User: How does an antibody grip a surface crowded with acidic and basic side chains, with little exposed hydrocarbon? My target is bacterial small ribosomal subunit protein uS19.

Target: MARSIKKGPFADDHLKKKVEAQSGSEKKQVIKTWSRRSTIFPDFIGHTFAVYDGRKHVPVFVTEDMVGHKLGEFAPTRTFKGHAADDKKTRR

Starting Fv: VH: EVQLVESGGGLVQPGGSLRLSCAASGFTFRISYMNWVRQAPGKGLEWVGQIDIKYEGYTTHYAESVKGRFTISRDDSKNSLYLQMNSLKTEDTAVYYCARALQPTTGFTYWGQGTTVTVSS VL: DIVMTQTPLSLSVTPGQPASISCKSSQSLVSKYGVNKLNWVLQKPGQSPQRLIYEASNRDSGVPDRFSGSGSGTDFTLKISRVEAEDVGVYYCMQSLNGHTFGQGTKLEIK

The predicted pose of the binder on its target:
């Protein structure tokens, strides 16, 4: 039986697990990850991910505007168009 | 201020059809898991179904009592949720609420005021 | 379907006294990540429902600390340490592990 696996939004299971485990916590631990391809889901909001950029892990605090984007978009490897801090002001 | 405003309720005969709408404002609709919940007169709450977000393919989920008869849809550009009800039965008589969850496996953080559907000959 | 059973179905409580509502599920509500997917919902007279507690024990913002949820697996309890007049209404437990299912509701009245 040949069933094509649909390409859909992806998030590593270990990210989902860590997010669910600390959803009720007063202080959320930073979640270290190399998963630049993981899609940001709504339950990621309010968590900080340390995302590998090829050299170091860059802190990315997740806000509503980031949902649907990939984590790696906020830890660019060469060209940076916007930092999470720059998005705080909500220029649009 | 968060608002969920249901509309489209009314009187319909058994076997008929009706389409409900829910207009949302005051929260980010596109990242919200949207739900329909109903309450028959003098009875408790009953979940009807859910529609997932764009990034999960807008997948829909239904209670067994409505599968095959009801269809949930959404339009993120209009911040609107819809319920198409076909082959209506008298037991579908209820107040219908739209409700919002931020996660698919949590309860509902916002509820509308409800719209009344009466299925009667 | 997961069946949710509440007891009692009604309570009449003197103001200032405690109240306790039990909710039992036909199967475990623990997610694959170890979290109980049980909610408590209040519907005050003439109003839309509102969530009080999520994940068994987490109070929503603005919910007084006299409300507390506890339990795990299949057995859950909502407690009100001192009932006030504003607490009247129907309390539902609701599972969110697989779809959503409400208990029958518990009507709370003031004596």
């Amino acid at each position: 039986m040949a069933r094509s696996i649909k390409k859909g939004p992806f998030a590593d299971d270990h990210l989902k697990k860590k997010v669910e485990a600390q959803s009720g916590s007063e202080k959320k631990q930073v979640i270290k990850t190399w998963s630049r391809r993981s899609t940001i889901f709504p339950d990621f909001i309010g968590h900080t991910f340390a995302v590998y950029d090829g050299r170091k892990h860059v802190p990315v605090f997740v806000t509503e505007d980031m949902v649907g984007h990939k984590l790696g978009e906020f830890a660019p490897t060469r060209t940076f168009k916007g930092h999470a801090a720059d998005d705080k002001k909500t220029r649009r | 201020e968060v608002q969920l405003v249901e509309s489209g309720g009314g009187l319909v005969q058994p076997g008929g059809s009706l389409r409900l709408s829910c207009a949302a404002s005051g929260f980010t609709f596109r990242i919200s898991y949207m739900n329909w919940v109903r309450q028959a007169p003098g009875k408790g709450l009953e979940w009807v179904g859910q529609i997932d977000i764009k990034y999960e393919g807008y997948t829909t989920h239904y209670a067994e009592s409505v599968k095959g008869r009801f269809t949930i849809s959404r339009d993120d550009s209009k911040n609107s949720l819809y319920l198409q009800m076909n082959s209506l039965k008298t037991e579908d008589t209820a107040v219908y609420y739209c409700a919002r969850a931020l996660q698919p496996t949590t309860g509902f953080t916002y509820w509308g005021q409800g719209t009344t559907v009466t299925v009667s000959s | 379907d997961i069946v949710m059973t509440q007891t009692p179905l009604s309570l009449s409580v003197t103001p200032g006294q405690p109240a306790s509502i039990s909710c039992k599920s036909s199967q475990s509500l623990v997610s694959k990540y170890g979290v109980n997917k049980l909610n408590w919902v209040l519907q005050k007279p003439g109003q839309s429902p509102q969530r009080l507690i999520y994940e068994a024990s987490n109070r929503d913002s603005g919910v007084p600390d006299r409300f507390s949820g506890s339990g795990s697996g299949t057995d859950f309890t909502l407690k009100i340490s001192r009932v006030e007049a504003e607490d009247v209404g129907v309390y539902y437990c609701m599972q969110s592990l697989n779809g959503h299912t409400f208990g029958q509701g518990t009507k709370l009245e003031i004596k």

Model: Burying polar groups strips away their water, so they generally need new partners. The structures and outcomes here are all inferred from computation, not measured. Numbering is sequential along each chain, and antibody residues are marked heavy or light.

User: Suppose I introduce heavy Ile31→Leu and light Lys32→Ser. What happens to binding?

Model: Predicted binding decreases, so the starting design remains the reference, our best so far. Heavy Ile31 rests against target Pro42, Glu64 and Val67, and light Lys32 forms a salt bridge with target Asp13. Serine cannot supply that charge, but the variant has no reliable pose, and either substitution could be responsible.

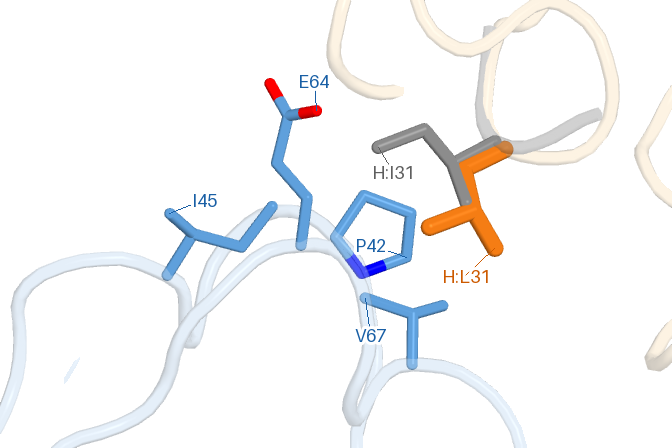
Heavy Ile31→Leu on the earlier pose, with the old side chain gray, the new orange, and target Pro42, Ile45, Glu64 and Val67 blue. These views use one predicted model apiece and draw its polar contacts as dashes; the text follows the consensus of the predictions, so the two can differ.

User: Do heavy Leu102→Ile and light Ser31→Ile damage the interface?

Model: Yes, predicted binding suffers badly. Heavy Leu102 only grazes target Pro42, while light Ser31 hydrogen-bonds to target Glu20. Losing that hydroxyl is a plausible cause, though no dependable structure emerges.

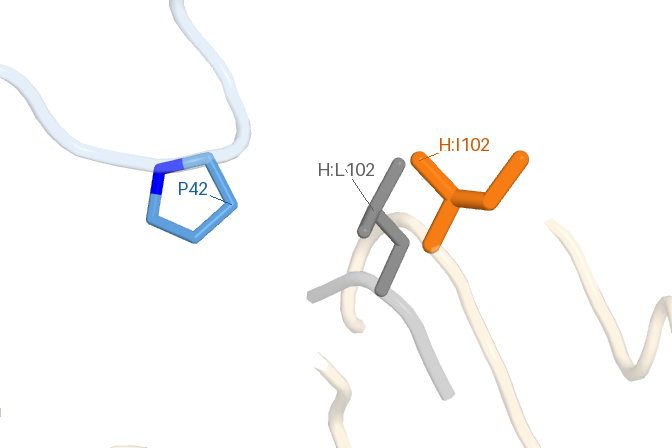
Heavy Leu102→Ile beside target Pro42.

User: How would binding shift with heavy Ile31→Asp and heavy Asp52→Lys?

Model: It is predicted to strengthen greatly, and both enter the reference. The pose shifts, and heavy Asp31, in CDR-H1, lies against target Ile45 and Glu64, hydrogen-bonding to the latter's backbone. Heavy Thr28 and Arg30 lose their bonds to that glutamate, while the heavy Tyr55 backbone gains one. Heavy position 52 makes no lasting contact before or after, but the credit cannot be divided.

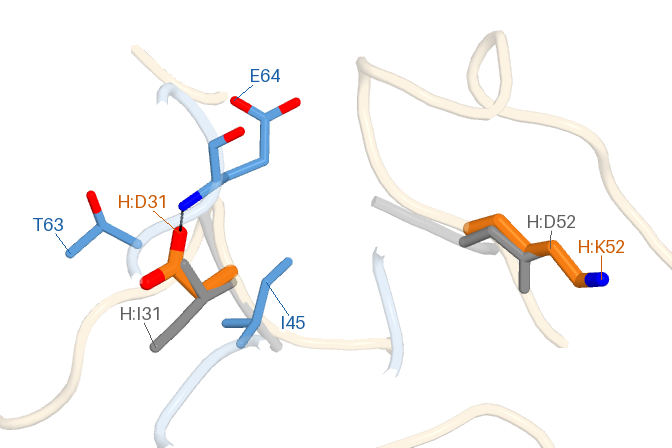
Heavy Ile31→Asp and Asp52→Lys near target Ile45, Thr63 and Glu64, with the old binder overlaid on the new pose.

User: Describe heavy Gln103→Gly with light Lys37→Arg.

Model: Neutral, by prediction, so the reference stands. Glycine gives up heavy Gln103's hydrogen bonds to the backbone of target Pro42 and Asp43. Arginine keeps the lysine's salt bridge to target Glu20 and bond to target Ser23.

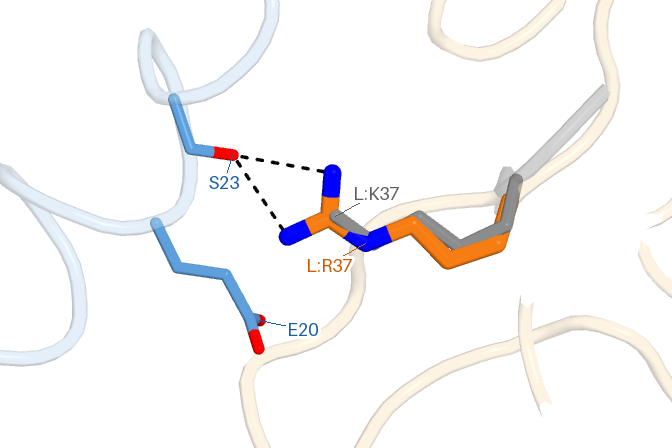
Light Lys37→Arg beside target Glu20 and Ser23.

User: Heavy Gln103→Tyr binds about as well as the reference. True or false?

Model: False; it is predicted to bind far worse. This CDR-H3 tyrosine bonds to target His47 and the Ile45 backbone, but glutamine's backbone bonds disappear, as do those from heavy Asp31 and Tyr55 to target Glu64. The bulky ring may unseat neighbouring loops.

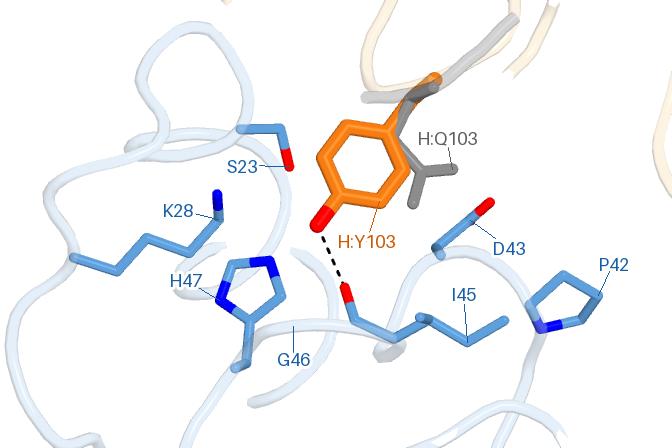
Heavy Gln103→Tyr among target Pro42, Asp43, Ile45 and His47.

User: What happens if I introduce light Lys37→Arg alone?

Model: Predicted binding increases, and arginine joins the reference. It keeps the bond to target Ser23 but here loses the packing and salt bridge with target Glu20. Meanwhile, light Tyr33 gains a backbone bond to that glutamate and packing against target Asp13, and heavy Asp31 reaches target Thr63. The benefit may therefore be indirect, and heavy Gly103 probably cancels it in the earlier pair.

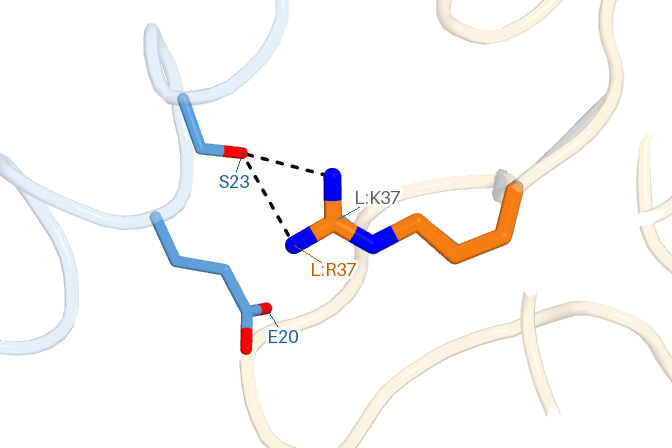
Light Lys37→Arg with target Glu20 and Ser23.

User: Would heavy Asp31→Ser with light Tyr33→Lys harm the interface?

Model: Yes, severely in the prediction, which settles on no trustworthy pose. Light Tyr33, in CDR-L1, lies along target helix residues Asp13, Lys16, Lys17 and Glu20. Lysine would replace its broad ring with a positive charge near two others, though losing heavy Asp31 may also matter.

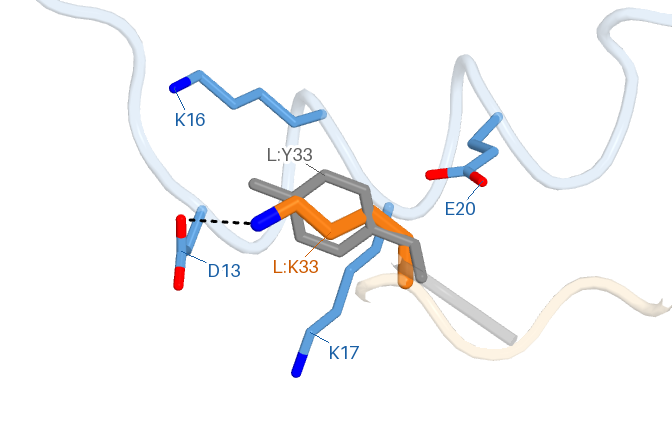
Light Tyr33→Lys beside target Asp13, Lys16, Lys17 and Glu20.

User: How would binding respond to light Ser31→Lys?

Model: It is expected to weaken sharply, with no credible pose. Although lysine could in principle pair with target Glu20, serine's hydrogen-bond partner, both it and the earlier isoleucine are larger, suggesting that this spot needs a small polar group.

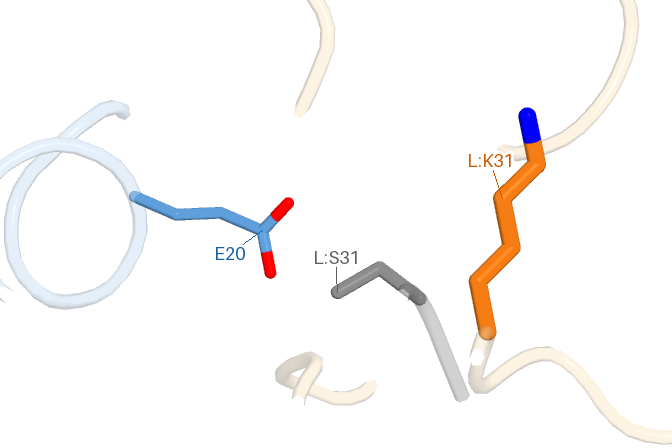
Light Ser31→Lys on the earlier pose, beside target Glu20.

User: Give me a brief verdict on heavy Glu56→Gly with light Tyr33→Asn.

Model: A steep predicted decline. Asparagine still touches target Lys17 and bonds to Glu20, but no longer reaches target Asp13 or Lys16. Glycine removes heavy Glu56's contact with target Pro42. Both shrink the contact surface, so both may contribute.

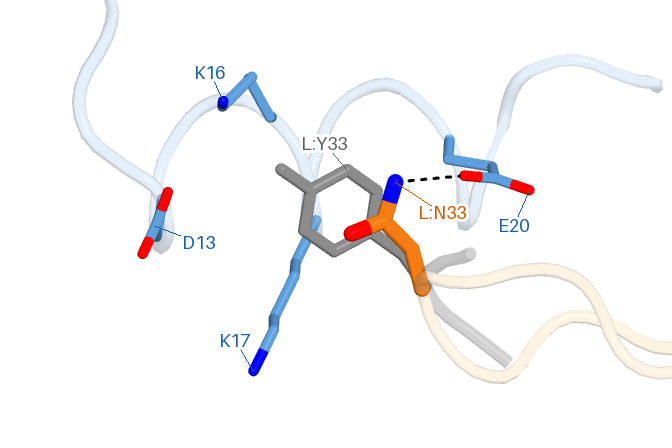
Light Tyr33→Asn beside target Asp13, Lys16, Lys17 and Glu20.

User: Light Glu55→Leu leaves binding about equal. True or false?

Model: False; computed binding is much worse. This CDR-L2 glutamate hydrogen-bonds to target Ser23 and the Gly24 backbone. Leucine can do neither, and its contact with target Ala21 appears to be poor compensation.

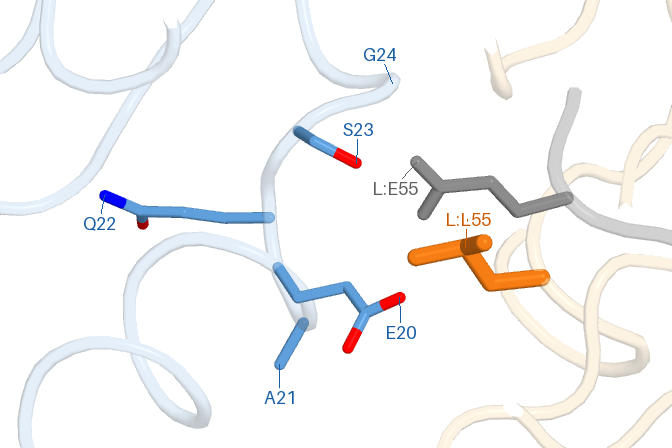
Light Glu55→Leu near target Ala21, Ser23 and Gly24.

User: Suppose I combine heavy Asp31→Ser and heavy Thr109→His. What happens?

Model: Predicted binding decreases. Serine only brushes target Ile45 and Glu64, without aspartate's backbone bond. Histidine bonds to target Glu26, which threonine scarcely reaches, but heavy Arg100 loses its salt bridge there, so the new contact may displace an existing one.

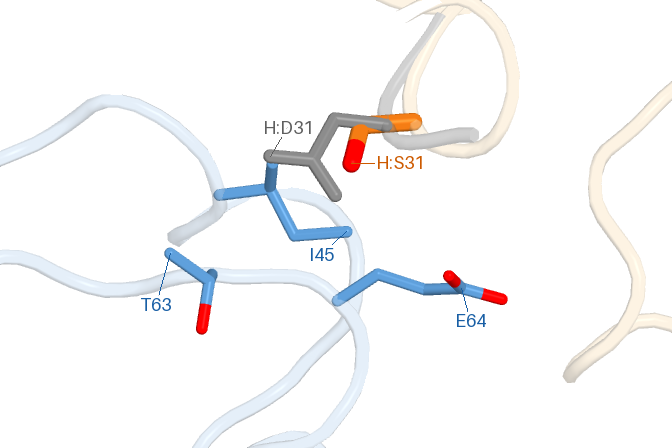
Heavy Asp31→Ser beside target Ile45, Thr63 and Glu64.

User: Is heavy Gln103→Ser with light His100→Phe damaging?

Model: Yes, modelled binding suffers greatly. Serine loses glutamine's bond to the target Pro42 backbone and its packing against target Asp43. Light position 100 has no stable target contact either way. Serine's short reach may be the problem, but the glycine variant's milder result cautions against blaming it alone.

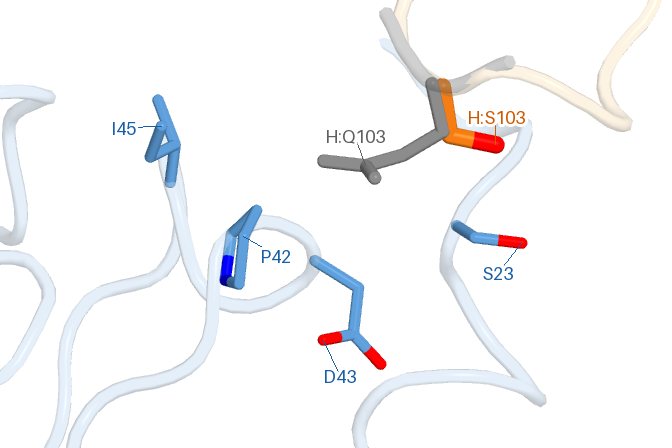
Heavy Gln103→Ser near target Ser23, Pro42, Asp43 and Ile45.

User: Which way would heavy Arg100→Trp move binding?

Model: Far down, according to the prediction. This CDR-H3 arginine forms a salt bridge with target Glu26, which a neutral indole cannot replace. Without a reliable pose, lost charge and added bulk remain competing explanations.

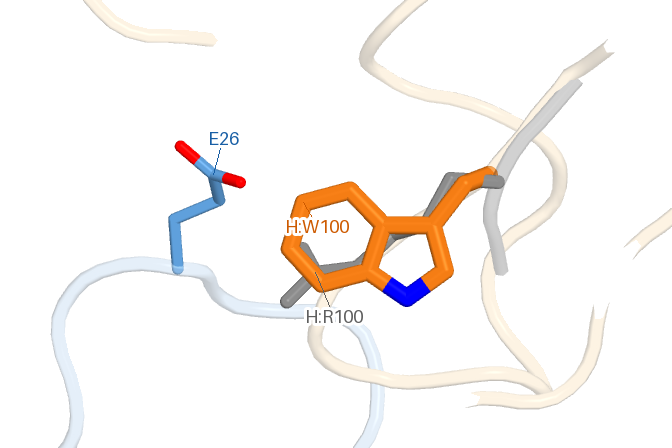
Heavy Arg100→Trp on the earlier pose, beside target Glu26.

User: Sum up heavy Asp31→Leu.

Model: Decline, as modelled. Leucine sits against target Ile45 and Glu64 but cannot bond to the latter's backbone, and heavy Tyr55 loses its bond to that residue too. This single substitution suggests that aspartate's polar contact is worth more here than hydrophobic packing.

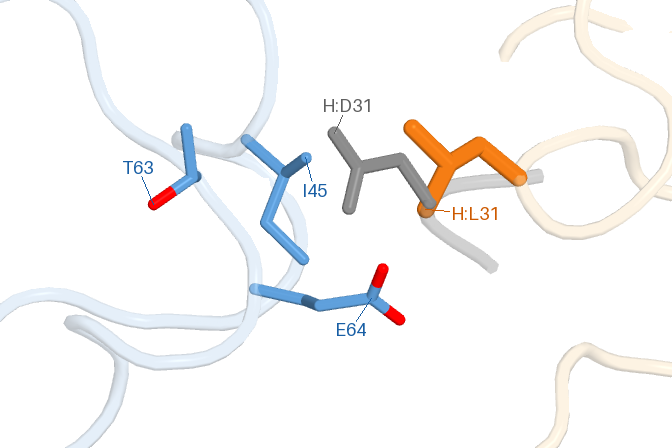
Heavy Asp31→Leu beside target Ile45, Thr63 and Glu64.

User: Heavy Gln103→Lys roughly matches the reference. True or false?

Model: False; predicted binding is far weaker. Lysine bonds to the target backbone at Asp43 and Ile45 instead of Pro42. Heavy Asp31 loses its backbone bond and sits near the like charge of target Glu64. As with tyrosine, new bonds seem to come at the neighbours' expense.

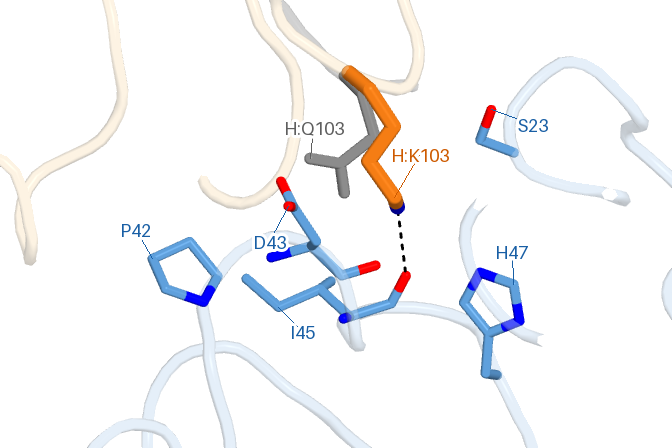
Heavy Gln103→Lys near target Pro42, Asp43 and Ile45.

User: What if I introduce heavy Arg30→Phe and heavy Thr109→Ser?

Model: Predicted binding drops steeply, and no convincing pose remains. The original residues only skim target Glu64 and Glu26, respectively, so their contacts do not explain the loss.

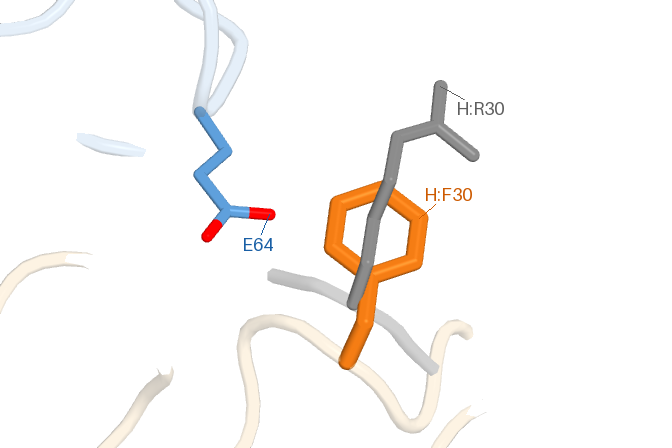
Heavy Arg30→Phe beside target Glu64.

User: Does heavy Ile53→Met hurt the interface?

Model: Yes, computed binding suffers heavily. This CDR-H2 side chain moves from target Glu64 to Ile45, while heavy Asp31 loses its backbone bond and approaches the glutamate's charge. Isoleucine's compact, branched shape may hold an arrangement that flexible methionine cannot.

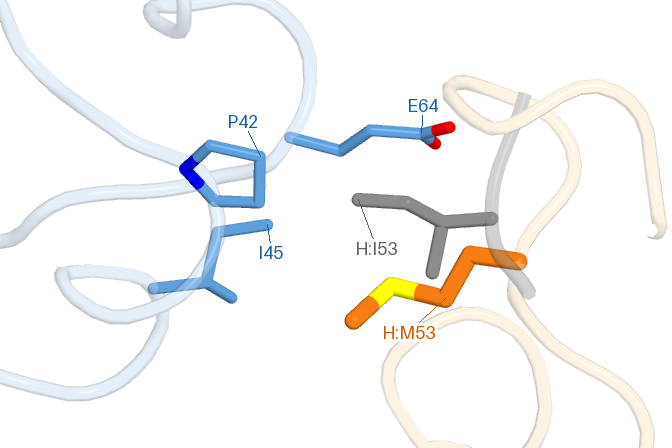
Heavy Ile53→Met near target Pro42, Ile45 and Glu64.

User: What is the short verdict on heavy Asp31→Tyr with heavy Gln103→Lys?

Model: A large predicted decline. Tyrosine covers target Ile45, Thr63 and Glu64 without aspartate's backbone bond, and lysine again trades target Pro42 for the Asp43 and Ile45 backbone. Lysine alone fares very poorly, so tyrosine's share is unclear.

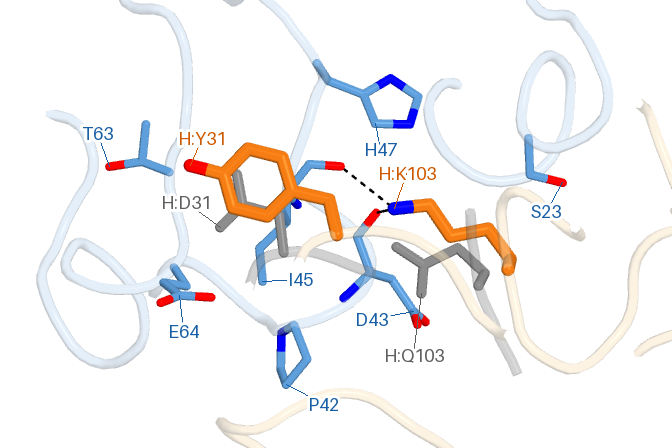
Heavy Gln103→Lys and Asp31→Tyr among target Pro42, Asp43, Ile45, Thr63 and Glu64.

User: Which design comes out best overall?

Model: The one carrying heavy Ile31→Asp, heavy Asp52→Lys and light Lys37→Arg. It is predicted to bind far better than the start, with a confidently modelled interface.

Final Fv: VH: EVQLVESGGGLVQPGGSLRLSCAASGFTFRDSYMNWVRQAPGKGLEWVGQIKIKYEGYTTHYAESVKGRFTISRDDSKNSLYLQMNSLKTEDTAVYYCARALQPTTGFTYWGQGTTVTVSS VL: DIVMTQTPLSLSVTPGQPASISCKSSQSLVSKYGVNRLNWVLQKPGQSPQRLIYEASNRDSGVPDRFSGSGSGTDFTLKISRVEAEDVGVYYCMQSLNGHTFGQGTKLEIK

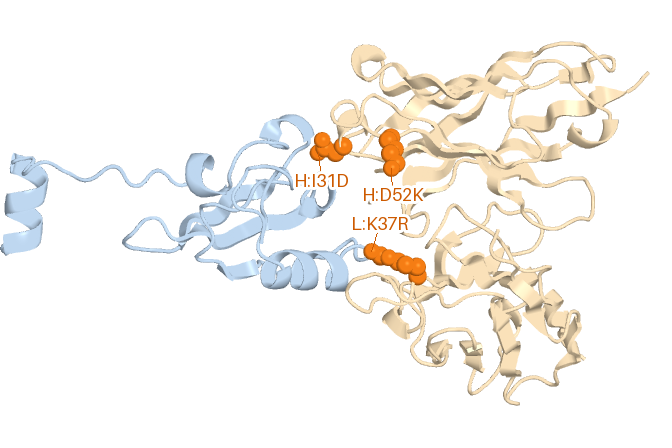
The final complex, with the target pale blue, the binder pale orange and side chains that differ from the start as orange spheres.

User: What does this target want from a binder?

Model: The predictions favor well-placed hydrogen bonds, several to the target's backbone, supported by packing. On the heavy chain, that means Asp31 at the backbone of target Glu64, branched Ile53 against that residue, Tyr55 over target Pro42, Val67 and Gly68, Gln103 reaching the target Pro42 backbone, and positive Arg100 opposite target Glu26.

On the light chain, they favor aromatic Tyr33 along the target helix, small Ser31 at target Glu20, and Arg37 and Glu55 bonding to target Ser23. The case for the two tyrosines rests on contacts and, for light Tyr33, paired substitutions.

They disfavor replacing these polar partners with hydrophobic groups, enlarging light Ser31, or placing methionine at heavy 53 or tyrosine or lysine at heavy 103, where new contacts come with losses nearby.